Biochemist: The target is a helix-hairpin-helix DNA-binding motif class 1 domain-containing protein, or possibly one domain of it.

Target: MAKLVVREDAHLLFGFYSKQEREMFNLLISVNGVGPASAMMMLSTLNLDEIAGAIGSGNSALLQKVKGIGMKSAQRIIIDLRDKMSIFVGSGEISLNQNNKIKNETLNALEVLGVPKKIAERHIDLLLKENPDSSVEELIKNILKKL

Starting minibinder: PKYEIEFEDNIASVFFKKDATDDDYFSGFEKALELYEKKGMLAQFYLPDIDKKVLELASKGGFLFEINQ

Computed backbone of the complex, before any changes:
């Protein structure tokens, strides 16, 4: 890949926090014309739900918002990967219950307050696991206190 | 420390030097975790060598990883 060529005599290790992030990376790079730099850019720009949702629904416009992803690449990603998104979307459908509503409201509020969605999502998930009855305001308060 | 960090497009690139010790590797992986937790940055690591010990240190830092050949 041309972007990483400058350090060719070193071994490059890509870091992921979850198996789902790592699996999405591997699926993305399997698409002709999508390399590790583009996949990392996608994962750094969009969260997993956004990527899987865009691929599953054919939303090429959302994918094109990622630096280095044009219409041809976005369409190829969708065509190649649409049938492989079930491991990401299935969990999201069950979480469309009450917790998903609270989580989305909390994410939106924290984004307005300048907290990146990846950070907010991780903290929300941990807090809801500990106290599933947490309100949006309680989640925001606790997350801002930890930051 | 025996590593340097460069930032581009919300990605942290950690470059370990050839004389990096186990403590340097652990420190570098911990810093990458901190950047993820506080800023949402993804991390990639440039290593002079990949061996079992370095991969174990990366795992202790909380990373799952893929190696680019």
């Amino acid at each position: 890949m041309a972007k990483l060529v400058v350090r060719e005599d070193a071994h490059l290790l890509f870091g992921f926090y979850s198996k789902q992030e790592r699996e999405m990376f591997n699926l993305l790079i399997s698409v002709n014309g999508v390399g590790p730099a583009s996949a990392m850019m996608m994962l750094s720009t969009l969260n997993l739900d956004e990527i899987a949702g865009a691929i599953g629904s054919g939303n090429s416009a959302l994918l094109q918002k990622v630096k280095g992803i044009g219409m041809k690449s976005a369409q190829r990603i969708i065509i190649d990967l649409r049938d492989k998104m079930s491991i990401f979307v299935g969990s999201g459908e069950i979480s469309l219950n009450q917790n998903n509503k609270i989580k989305n409201e909390t994410l939106n509020a924290l984004e307005v307050l300048g907290v990146p969605k990846k950070i907010a999502e991780r903290h929300i998930d941990l807090l809801l696991k500990e106290n599933p009855d947490s309100s949006v305001e309680e989640l925001i308060k606790n997350i801002l206190k930890k930051l | 420390p025996k590593y340097e960090i460069e930032f581009e497009d919300n990605i942290a690139s950690v470059f370990f030097k050839k004389d990096a010790t186990d403590d340097d590797y652990f420190s570098g992986f911990e810093k990458a975790l901190e950047l993820y937790e506080k800023k949402g940055m993804l991390a990639q690591f440039y290593l002079p060598d990949i061996d079992k010990k370095v991969l174990e240190l990366a795992s202790k830092g909380g990373f799952l990883f893929e190696i680019n050949q």

Where does the binder sit?

Structural biologist: Its third and fourth strands pair with the target's strand from His11 to Phe16, while its side chains also reach nearby loops and helices. All structures and binding effects here come from computation, not measurement.

Biochemist: The first trial changes binder Tyr46 to Pro. What happens?

Structural biologist: Tyr46, in strand three, lies against target Arg7, Ala10 and Leu12. The mutant ranks lower. Proline keeps Leu12 but trades the others for target Val6, and its constrained backbone probably suits a strand poorly.

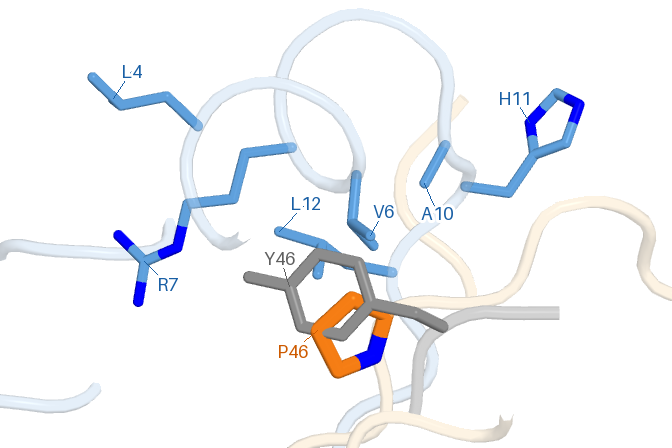
Tyr46 to Pro near target Arg7, Ala10 and Leu12, with the old side chain gray, the new orange and target residues blue. Throughout, dashed lines are the polar contacts of just the one model drawn; the description keeps to bonds found in a majority of the models.

Biochemist: And Glu66 to Phe, in strand four?

Structural biologist: Glu66 forms a salt bridge with target Arg22, hydrogen-bonds to Asn26 and touches Phe16 and Phe25. Predicted affinity hardly changes. The ring meets target Phe25 and Ile29, so nonpolar packing may offset the lost polar bonds.

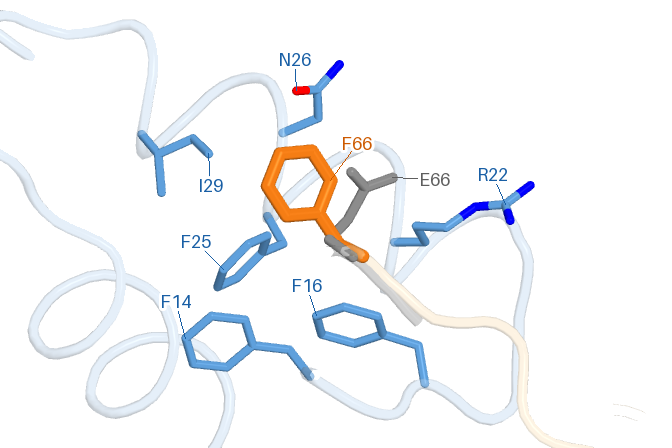
Glu66 to Phe, with target Arg22, Phe25, Asn26 and Ile29.

Biochemist: What about Gln44 to Val?

Structural biologist: This strand-three glutamine rests on target Leu12. The mutation is predicted to weaken binding. Valine keeps that contact and adds target Phe14 and Met40, so its contacts don't explain the decline.

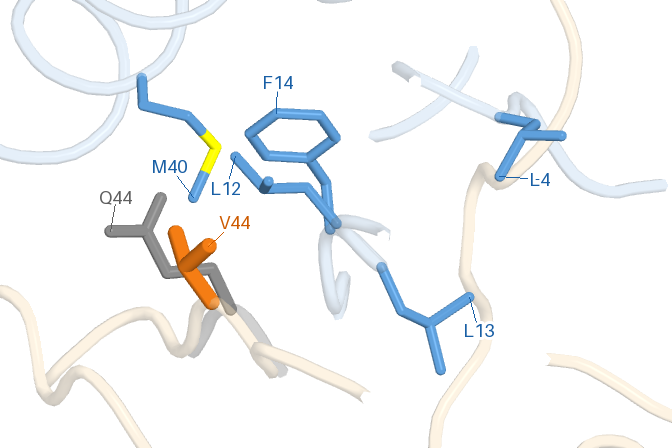
Gln44 to Val, with target Leu12, Phe14 and Met40.

Biochemist: Leu64 to Tyr, in strand four?

Structural biologist: Leu64 pairs its backbone with target Phe16 and also touches Ser18, Lys19 and Arg22. Predicted affinity increases, making this the running best. Tyrosine retains those contacts and adds target Tyr17; its broad ring probably covers the loop more fully.

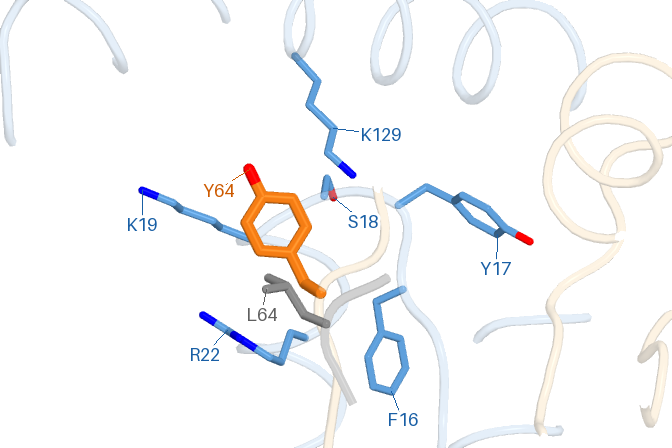
Leu64 to Tyr, with target Phe16, Tyr17, Lys19 and Arg22.

Biochemist: And Tyr64 to Asp?

Structural biologist: Tyr64 spans target Phe16 through Lys19, plus Arg22. The mutant ranks far lower. Aspartate keeps the backbone bond and forms a salt bridge with Arg22, but that apparently cannot replace the lost packing.

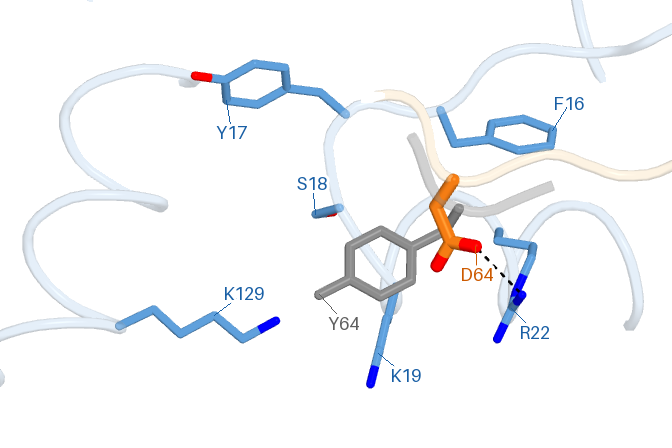
Tyr64 to Asp, with target Phe16, Tyr17 and Arg22.

Biochemist: How does Phe45 to Met fare?

Structural biologist: In strand three, Phe45 meets target Leu13 through both backbone bonding and packing. Predicted affinity decreases. Methionine keeps both interactions, leaving the cause unclear, though a rigid ring may fit more snugly.

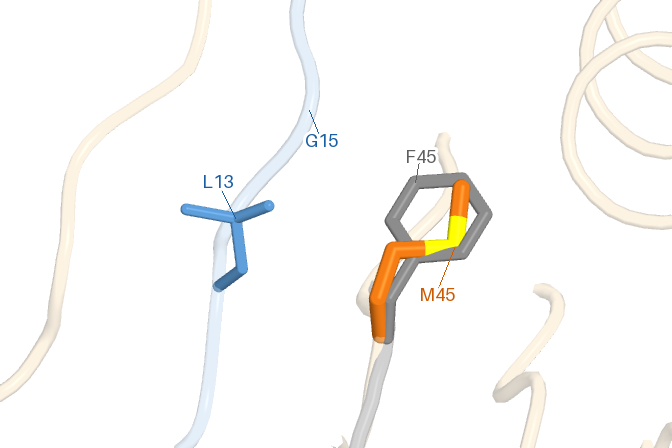
Phe45 to Met, with target Leu13 and Gly15.

Biochemist: Pro48 to Phe, in the following loop?

Structural biologist: Pro48 only grazes target Asp9 and His11. This design ranks lower, although phenylalanine lies against target Arg7, Asp9 and Ala10. Perhaps proline's stiffness matters more than the added contact.

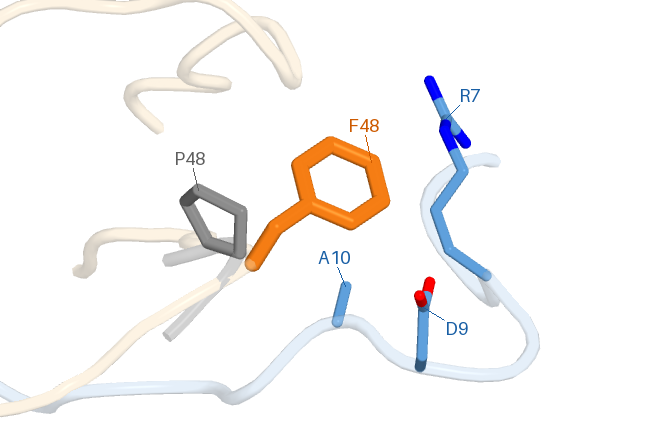
Pro48 to Phe, with target Arg7, Asp9 and Ala10.

Biochemist: What about Lys39 to Gln, in the first helix?

Structural biologist: Lys39 just brushes target Ile119. The ranking is essentially unchanged. Glutamine is equally peripheral, suggesting that the charge matters little.

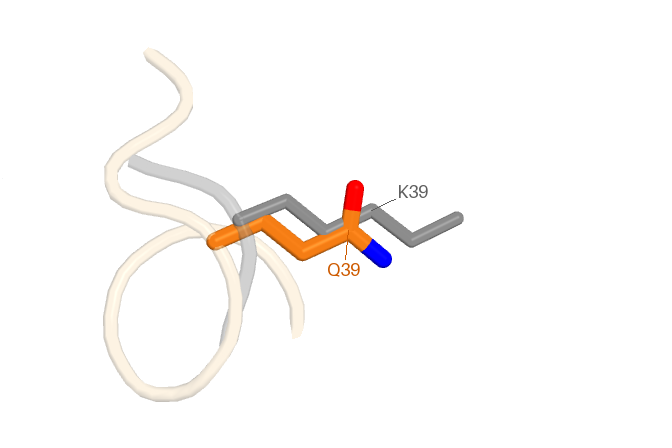
Lys39 to Gln, with no target residue near enough to draw.

Biochemist: Suppose Asp9 to Asn, Tyr46 to Gly and Phe63 to Pro come together?

Structural biologist: The binder's loop residue Asp9 contacts target Met41 and Ser44 and forms a salt bridge with Lys67. Tyr46 covers target Ala10 and Leu12, and Phe63, in another loop, target Gly15 and Tyr17. Predicted affinity decreases sharply, and the binder cannot be placed reliably. Lost charge pairing, lost rings or altered backbone flexibility could each contribute.

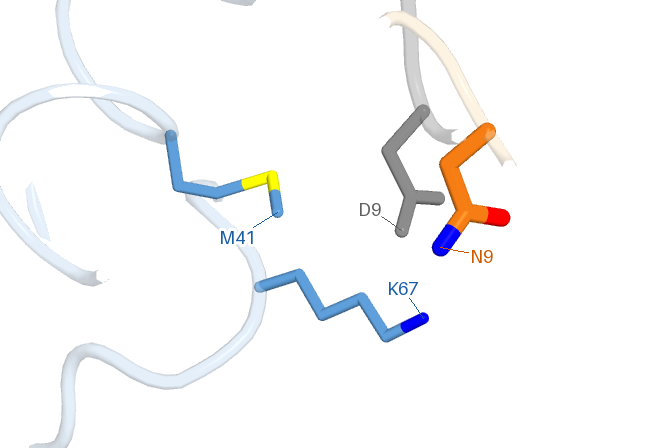
Asp9 to Asn, overlaid on the earlier pose, with target Met41 and Lys67.

Biochemist: And Leu47 to Gly?

Structural biologist: Leu47, in strand three, pairs with the backbone of target His11 and leans on Leu13. The mutation is predicted to weaken binding greatly. No dependable pose emerges; removing the side chain plausibly both costs packing and loosens the strand.

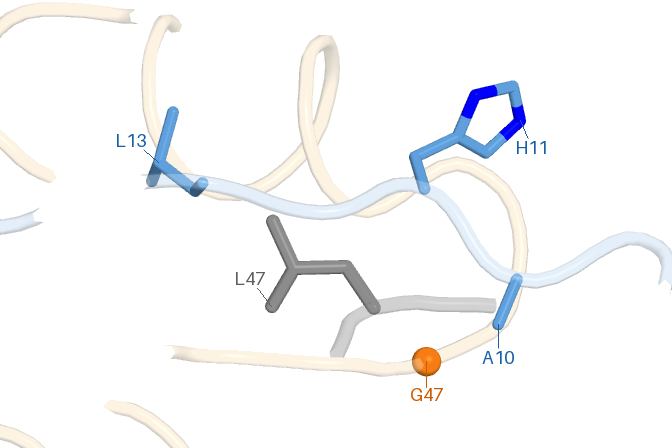
Leu47 to Gly, overlaid on the earlier pose, with target His11 and Leu13.

Biochemist: What of Asn10 to Gly, Leu42 to Met and Gly61 to Val?

Structural biologist: Asn10, in a loop, hydrogen-bonds to the backbone of target Ser44. Leu42, in strand three, touches target Met40, Leu43, Ser44 and Arg22, while Gly61, in helix two, has no consistent target partner. The combination ranks higher and becomes the running best. Methionine exchanges target Arg22 for Phe16, Gly10 only skims Ser44, and Val61 makes no lasting contact. Flexible methionine may fit this largely nonpolar patch better, but no mutation can be credited alone.

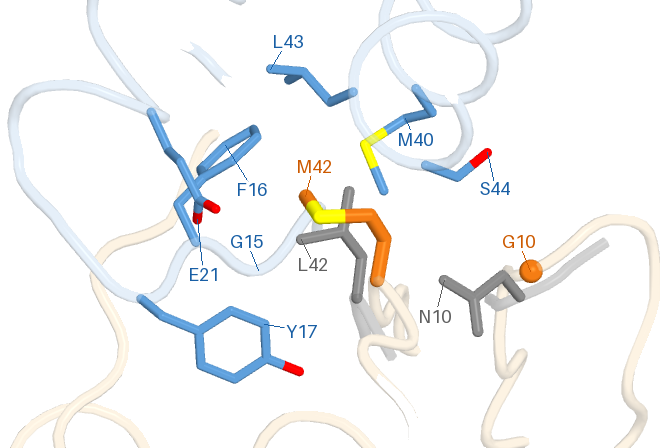
Leu42 to Met and Asn10 to Gly, with target Phe16, Met40, Leu43 and Ser44.

Biochemist: Tyr36 to Leu, Phe63 to Trp and Tyr64 to Lys?

Structural biologist: All three rings touch target Tyr17, Tyr36 doing so from helix one. Predicted affinity decreases. The binder shifts: Leu36 meets target Phe16, Tyr17 and Arg22, Trp63 retains only target Gly15, and Lys64 scarcely reaches target Met1. Strand four loses backbone bonds to target Phe14 and Phe16, a likely cost that cannot be assigned to one mutation.

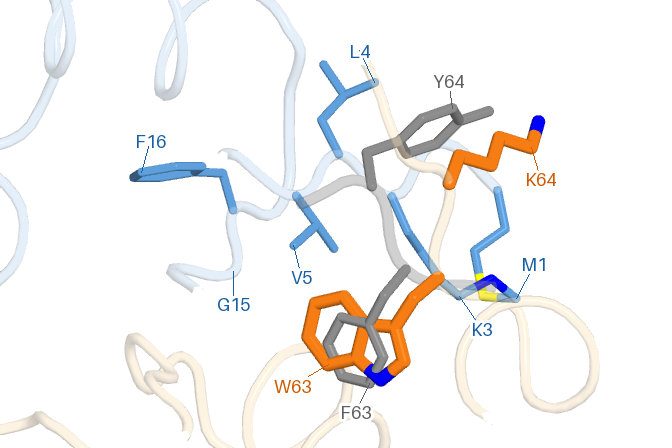
Tyr64 to Lys and Phe63 to Trp, with the old binder overlaid on the new pose, near target Met1, Gly15 and Phe16.

Biochemist: How about Ala58 to Leu, in helix two?

Structural biologist: Ala58 has no persistent target contact. The mutation is predicted to strengthen binding and joins the running best. Leucine only brushes target Leu13, but binder Ile50 and Ile67 now settle against that residue as binder Leu55 lets go. The benefit may come from repacking.

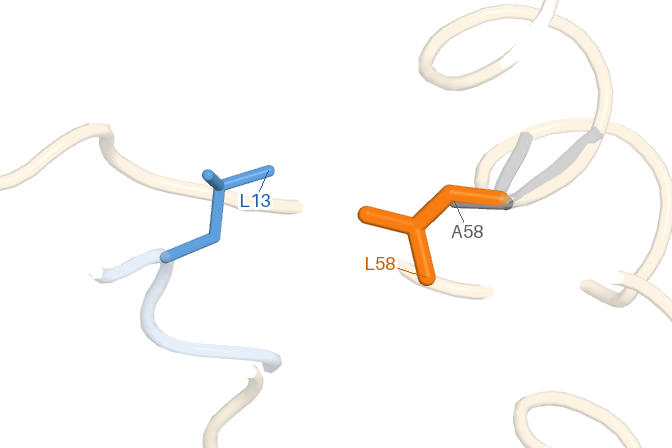
Ala58 to Leu, with the old binder overlaid on the new pose, near target Leu13.

Biochemist: And Glu37 to Leu, in helix one?

Structural biologist: Glu37 lightly touches target Ile119. Predicted affinity stays about level, so the running best stands. Leucine reaches target His123 and Leu126, but binder Met41 loses a hydrogen bond to target Tyr17, possibly cancelling any gain.

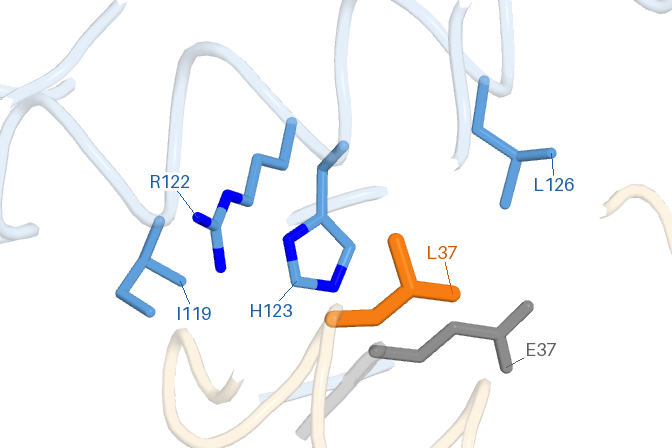
Glu37 to Leu, with target Ile119, His123 and Leu126.

Biochemist: Tyr36 to Phe?

Structural biologist: Tyr36 sits against target Tyr17 and Arg22. The mutant ranks about the same and is not kept. Phenylalanine preserves both contacts, so the hydroxyl seems dispensable.

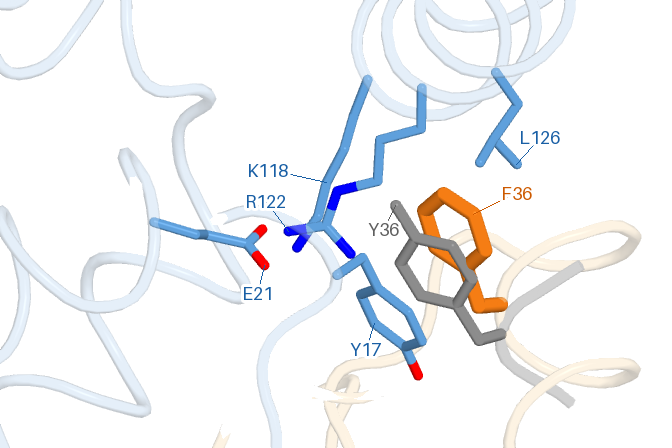
Tyr36 to Phe, with target Tyr17 and Arg122.

Biochemist: What about Lys38 to Asn, Phe63 to Tyr and Ile67 to Val?

Structural biologist: Lys38, in helix one, grazes target Ile119; Phe63 touches target Gly15 and Tyr17; Ile67, in strand four, meets target Leu13. Together the mutations are predicted to weaken binding. Asn38 remains peripheral, Tyr63 swaps target Tyr17 for Phe16, and Val67 keeps Leu13. The repositioned ring or smaller valine might be responsible.

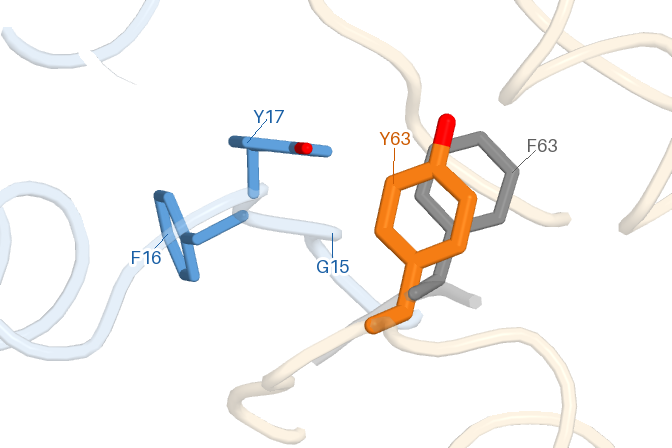
Phe63 to Tyr, with target Gly15, Phe16 and Tyr17.

Biochemist: Which design is best overall?

Structural biologist: The one carrying Asn10 to Gly, Leu42 to Met, Ala58 to Leu, Gly61 to Val and Leu64 to Tyr, which ranks far higher than the start.

Its sequence: PKYEIEFEDGIASVFFKKDATDDDYFSGFEKALELYEKKGMMAQFYLPDIDKKVLELLSKVGFYFEINQ

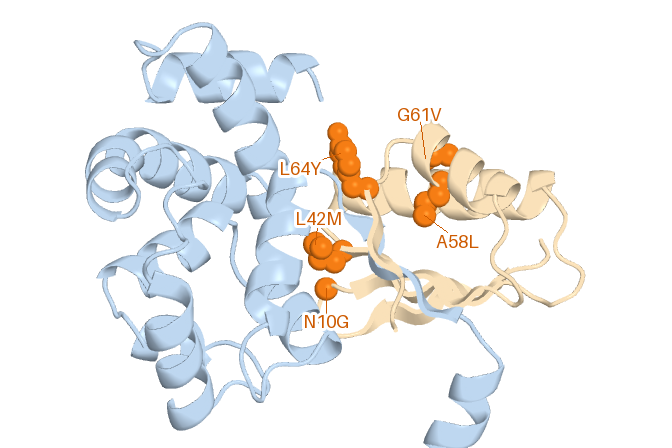
The final complex, with the target pale blue, the binder pale orange and changed side chains as orange spheres.

Biochemist: Do binder positions 36, 42 and 64 share one target arginine?

Structural biologist: No, and I should correct my numbering: Tyr36 and the original Leu42 touch target Arg122, whereas Tyr64 touches target Arg22.

Biochemist: So what does this target want?

Structural biologist: The predictions favor backbone pairing along both sides of its strand, through binder positions 43, 45 and 47, and 64, 66 and 68. They favor nonpolar side chains around target Leu13, including Phe45, Leu47 and Leu58, and tyrosine at 64 across target Phe16 through Lys19. Methionine at 42 appears suitable, though only assessed with its companion mutations. Position 66 accepts glutamate or phenylalanine, and 36 tyrosine or phenylalanine. They disfavor aspartate at 64, proline at 46, glycine at 47 and methionine at 45, as well as valine at 44 and phenylalanine at 48, despite the extra contacts those two make.